Scientist: A tyrosine sits on a loop of the target, close to a strand whose backbone is available for pairing. The protein is RuvA, a subunit of the Holliday junction branch migration complex, from Chloroflexota.

The target sequence: MVTTLISAVSGKIESKGPEYVDVNVYGVTFRISTPTTTIDQIGESGDSVRLLTSLQLRQDSITMYGFATEEDRIAFDALININGVGPRLAIAVLSTFDAGSMAAAVQSEDTGAFVRVPGVGARTASRIVLELKGKLDQSWSIPGGAEIVDDVFDSLTSLGYSIQETRNAITSINTEENNKLNTEEKLRLALQFLTSQ

The starting 84-residue minibinder: SDDDKFVPSILIKVGNFRLALVRDKDSGKEYLEMSFKKGRTRLPLGDAIVAVTEEDGIVILRVEIDDDQWLEVTVEAENFEEFN

Colleague: The structures and binding effects here are all inferred by computation, not observed. That tyrosine is target Y26, met by binder L43, I65 and Q69. The binder's seventh strand pairs with the target between L5 and S10, while binder F17 and F36 cover a patch around target L57 and I62. The start is our reference until a variant improves on it.

Scientist: Any binding penalty from F36->T with T74->Q in the binder?

Colleague: Yes, a predicted penalty. F36 lies against target L57, D60, S61 and I62, whereas the small threonine reaches only I62. Q74 keeps the backbone pairing with target L5 and extends it to T4, but loses the hydrogen bond to S7. Either loss could be responsible.

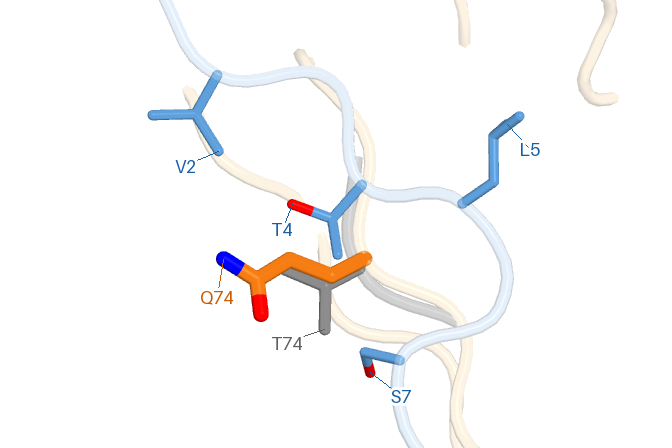
T74->Q near target V2, T4, L5 and S7, with the old side chain gray, the new one orange and target residues blue. Each close-up shows one of several predicted models, with close polar atoms joined by dashes; the text follows the consensus of the predictions, so the two can differ.

Scientist: Do D68->M and E76->D give the target a stronger partner than the reference?

Colleague: No, an equivalent one in the predictions. Loop position 68 bonds to target S10 and G11 through its backbone, which methionine does equally well. D76 gains contact with target V2 and a hydrogen bond to T3, without evident benefit. The reference stays.

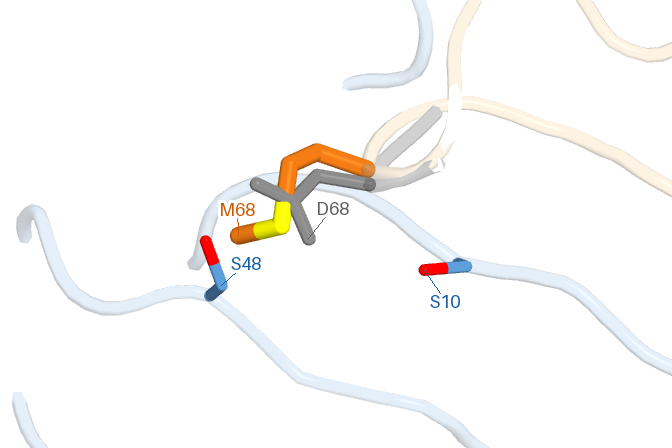
D68->M near target S10 and S48, with the old binder laid onto the new pose.

Scientist: Do D67->E, D68->E and V73->A weaken binding?

Colleague: No, predicted binding looks unaffected, so we keep the reference. Position 67 loses only a faint contact with target S10. E68 keeps the backbone bonds and adds a salt bridge to target K12, while A73 gives up most of valine's packing on target L5 and I6. Gain and loss may cancel.

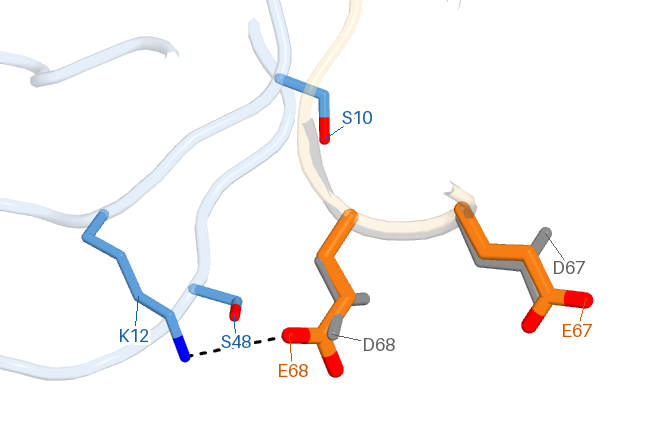
D68->E and D67->E near target S10, K12 and S48, with the old binder laid onto the new pose.

Scientist: Would K37->L, L43->M and N79->L tighten or loosen the grip?

Colleague: Tighten it, as modelled, and this variant becomes the reference. L37 rests against target D60, giving up lysine's salt bridge there and its hydrogen bond to the Q59 backbone, which binder N16 now bonds to. Flexible M43, on the fourth strand, adds target V25 to leucine's contacts with Y26 and V28. L79 merely grazes target T3. Broader nonpolar contact may help, but the credit can't be divided.

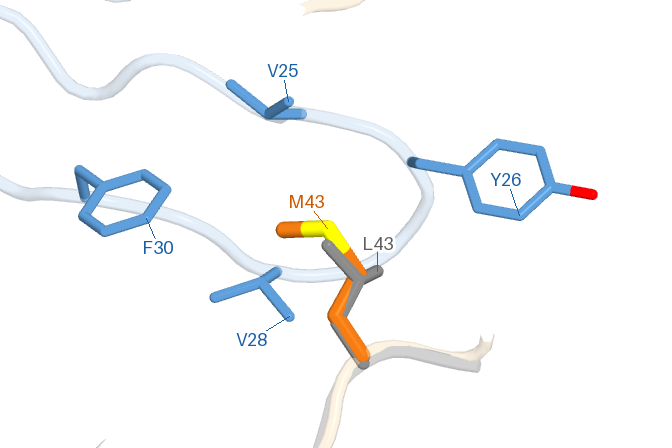
L43->M beside target V25, Y26, V28 and F30.

Scientist: Do V14->I and V73->F favour or disfavour binding?

Colleague: They are predicted to disfavour it. I14, on the first strand, adds target T3 to its contacts with L5 and L57, and F73 meets target L5 and I6 as valine does. The contacts don't explain the decline.

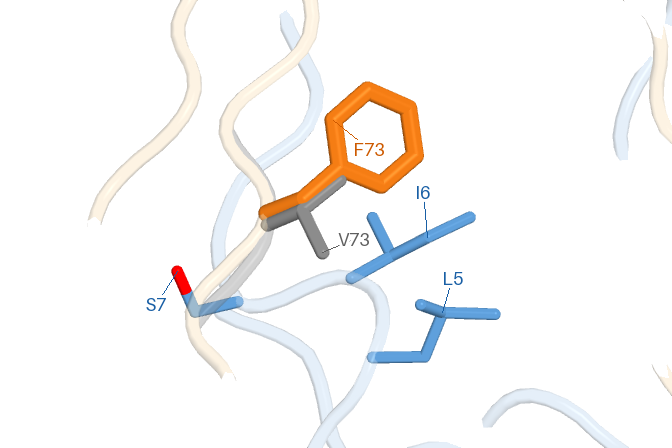
V73->F beside target L5, I6 and S7.

Scientist: True or false: the variant with F36->I, M43->I and W70->Y binds less tightly than the reference.

Colleague: True, far less tightly by prediction. I36 keeps only target I62, and I43 loses target V25. On the pairing strand, W70 covers target A8, S10 and R50; the smaller tyrosine hydrogen-bonds to R50 but lets go of A8. Packing thins in all three places, which probably outweighs the new bond.

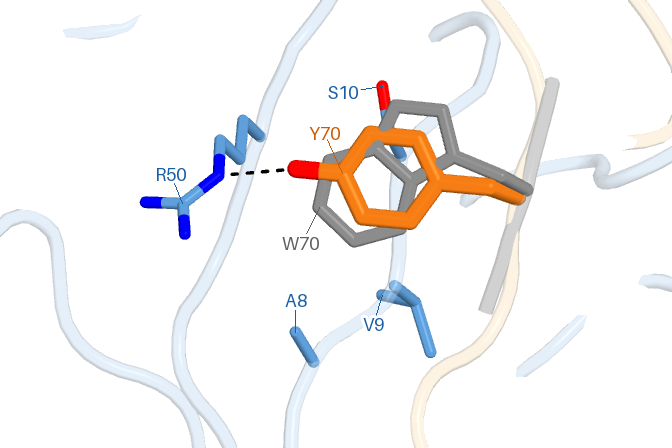
W70->Y beside target A8, V9, S10 and R50.

Scientist: Is there a binding cost to I12->T, F17->L and E72->K?

Colleague: Yes, a computed cost. T12 loses a marginal contact with target L5. On the second strand, F17 spans target L5, L55, L57 and I62, and leucine misses L55. K72 preserves the backbone bonds to target S7 and A8. I suspect poorer filling of the hydrophobic patch, though the charge reversal could contribute.

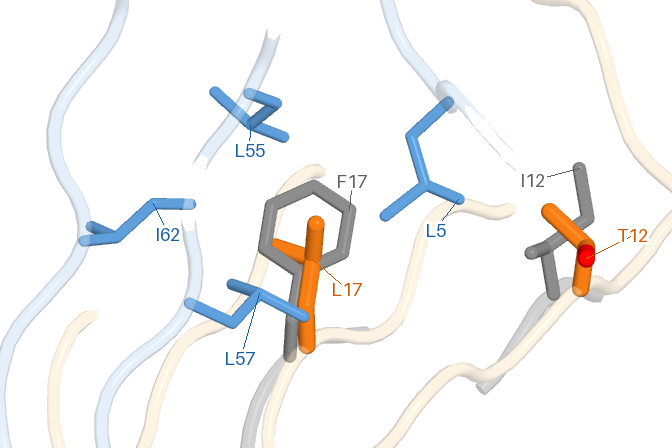
F17->L and I12->T near target L5, L55, L57 and I62.

Scientist: Do V14->K and I65->F make a stronger partner for the target?

Colleague: Yes, a stronger predicted partner, and both carry forward into the new reference. K14 packs against target L5 and L57 as valine does, presumably using the hydrocarbon part of its side chain. On the sixth strand, F65 reaches target V25 as well as Y26. A broad ring should suit that nonpolar surface, although neither substitution appears alone.

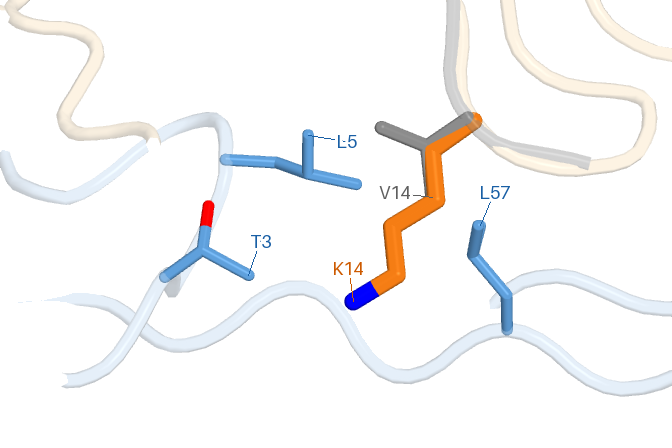
V14->K beside target T3, L5 and L57.

Scientist: Do F17->L, F65->L and E72->D weaken binding?

Colleague: Yes, they are expected to. L17 again misses target L55, and L65 holds target Y26 but not V25. D72 retains the backbone pairing. Both leucines stay hydrophobic, so the shortfall may lie in size and shape.

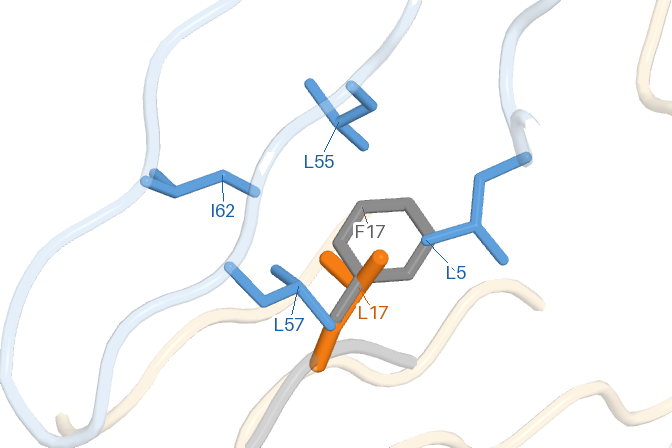
F17->L beside target L5, L55, L57 and I62.

Scientist: Would F65->H, L71->M and L79->P tighten the grip or loosen it?

Colleague: Loosen it, in the prediction. Histidine, smaller and more polar than phenylalanine, loses target V25. M71 packs against target I6, V9 and F30, where leucine makes little contact, and P79 loses a faint touch on target T3. The extra packing at 71 seems unable to compensate.

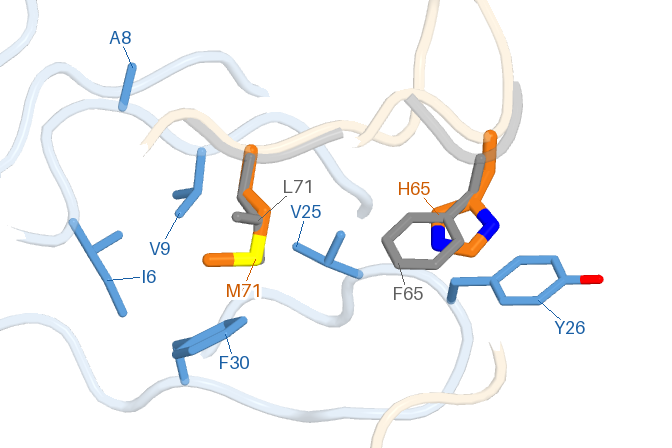
L71->M and F65->H near target I6, A8, V9, V25, Y26 and F30.

Scientist: Comment on whether M34->Q, L37->V and L71->P favour binding.

Colleague: They strongly disfavour it in the predictions, and no reliable bound arrangement emerges, so the new contacts are unknown. Proline lacks a backbone amide hydrogen and could distort the pairing strand. Glutamine also puts a polar group where M34 meets target F30, and valine shortens the side chain facing target D60.

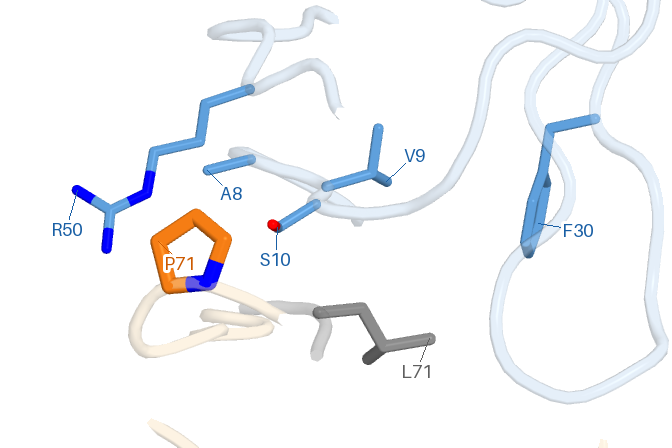
L71->P near target A8, V9, S10, F30 and R50, with the variant laid onto the earlier design's pose.

Scientist: True or false: L37->N, Q69->L and L71->S leave the binder holding less tightly than the reference.

Colleague: True, with a large predicted drop. Q69 lies against target Y26 and hydrogen-bonds to its backbone. Leucine cannot make that bond and meets target G11 instead. N37 trades packing on target D60 for a bond to the Q59 backbone. S71 contacts the target only faintly, but a small polar residue could unsettle the binder's own packing.

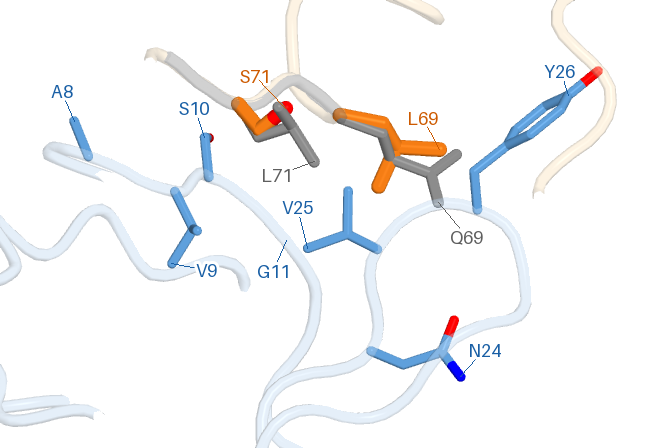
Q69->L and L71->S near target A8, V9, S10, G11, N24, V25 and Y26.

Scientist: Any binding penalty from F36->T, F65->Y and V73->F?

Colleague: Yes, a large computed penalty. T36 loses target D60 and S61, and binder K14, N16 and L37 also lose contacts in that region, suggesting that the ring at 36 supports its neighbours. Y65 misses target V25 despite being aromatic. F73 keeps valine's contacts.

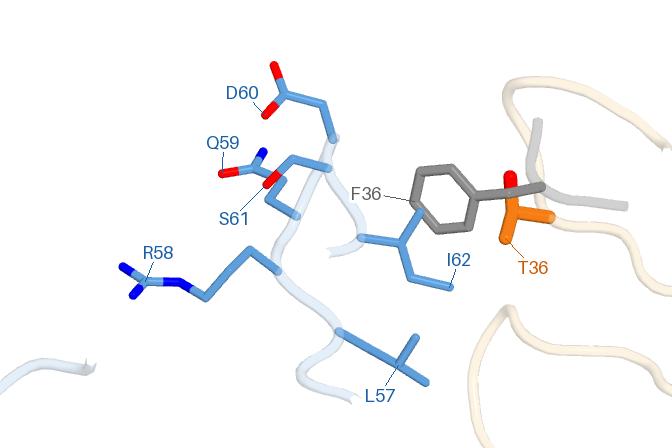
F36->T beside target L57, R58, Q59, D60, S61 and I62.

Scientist: Do N16->Q, E72->L and E76->W give the target a stronger partner?

Colleague: No, a much weaker one as modelled. The longer Q16 loses asparagine's hydrogen bond to the target's Q59 backbone. L72 keeps the strand pairing, though binder V73 loses target I6, and W76 only brushes target T3. These losses may contribute, but don't clearly explain so large a drop.

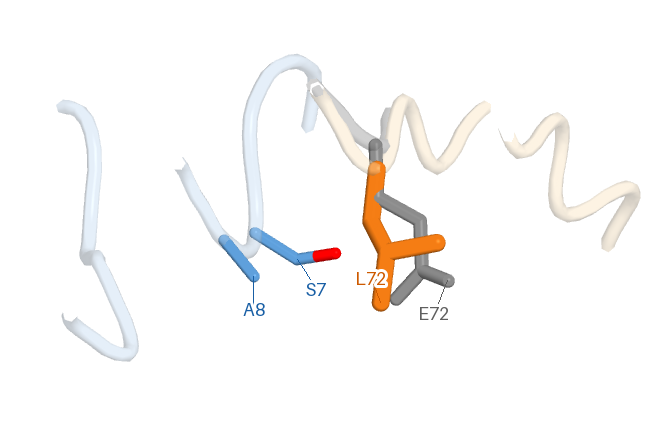
E72->L beside target S7 and A8.

Scientist: Do F36->I and W70->Y weaken binding?

Colleague: Yes, predicted binding weakens. I36 loses target D60 and S61, while Y70 bonds to target R50 but loses A8 and V9. The drop is milder than when M43->I accompanies them, which hints that methionine helps, although the reference differs between those comparisons.

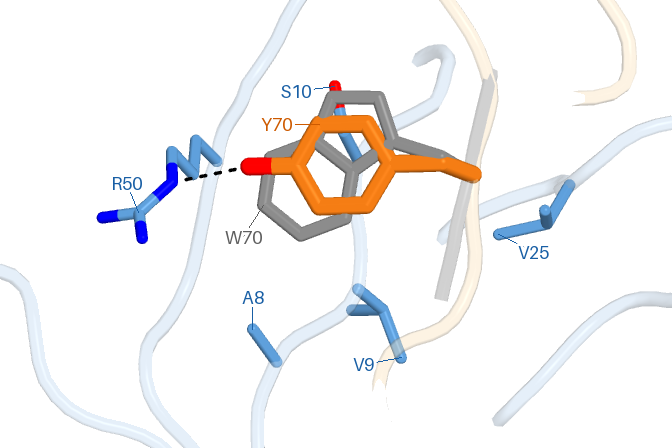
W70->Y beside target A8, V9, S10, V25 and R50.

Scientist: Would I12->K, F17->H and E72->K tighten or loosen the grip?

Colleague: Loosen it greatly, by prediction. H17 bonds to the target's R58 backbone and keeps L57, but abandons L5, L55 and I62. Binder K12 now packs on target L5, and K72 retains the backbone bonds. A polar ring probably suits this hydrophobic patch poorly.

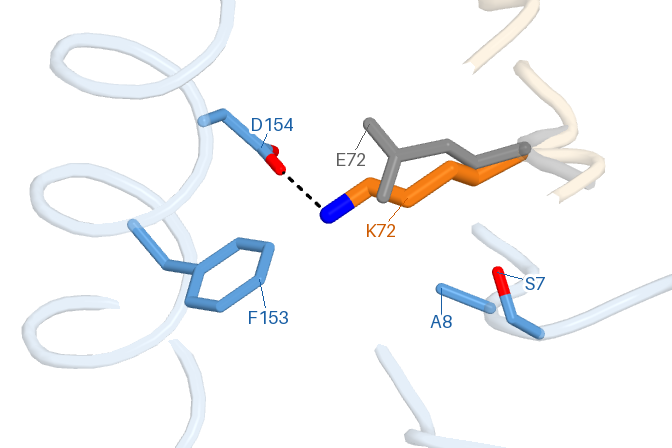
E72->K near target S7, A8, F153 and D154, with the old binder laid onto the new pose.

Scientist: Do F36->E and F65->Q favour or disfavour binding?

Colleague: They are expected to disfavour it strongly. E36 keeps only target I62 and brings a negative charge near target D60. Q65 adds hydrogen bonds to target Y26 but loses V25. Polar bonds seem a poor exchange for the coverage of these rings.

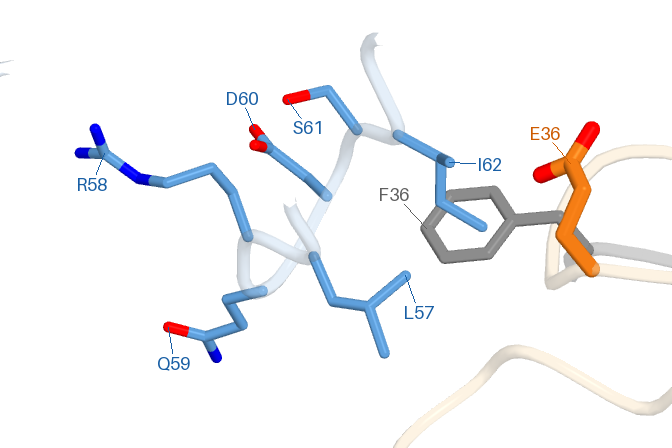
F36->E beside target L57, R58, Q59, D60, S61 and I62.

Scientist: Which design is best overall?

Colleague: The one carrying V14->K, K37->L, L43->M, I65->F and N79->L. It is predicted to bind far better than the start, with a confidently modelled interface.

Its sequence: SDDDKFVPSILIKKGNFRLALVRDKDSGKEYLEMSFLKGRTRMPLGDAIVAVTEEDGIVILRVEFDDDQWLEVTVEAELFEEFN

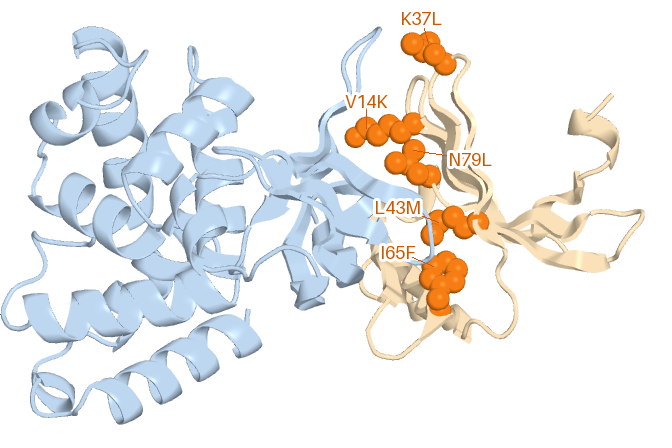
The whole final complex, with the target pale blue, the binder pale orange and side chains that differ from the start as orange spheres.

Scientist: What does this target want from a binder?

Colleague: The predictions favour an intact strand, with binder W70, E72 and T74 pairing along target T4 to S10, and broad packing around it. They favour phenylalanine at binder 17 for target L5, L55, L57 and I62, at 36 for target D60 to I62, and at 65 for target V25 and Y26. Tryptophan suits 70, covering target A8 to S10 and R50. Methionines at 34 and 43 meet target F30 and V28, while binder N16 and Q69 supply amides that bond to the backbone of target Q59 and Y26.

Position 68 works through its backbone and tolerates different side chains, and 14 accepts lysine. Because the substitutions come in groups, each preference is an inference, but the predictions argue against proline or serine at 71, extra bulk at 73, and smaller or more polar replacements for the aromatic residues, even when they add a hydrogen bond.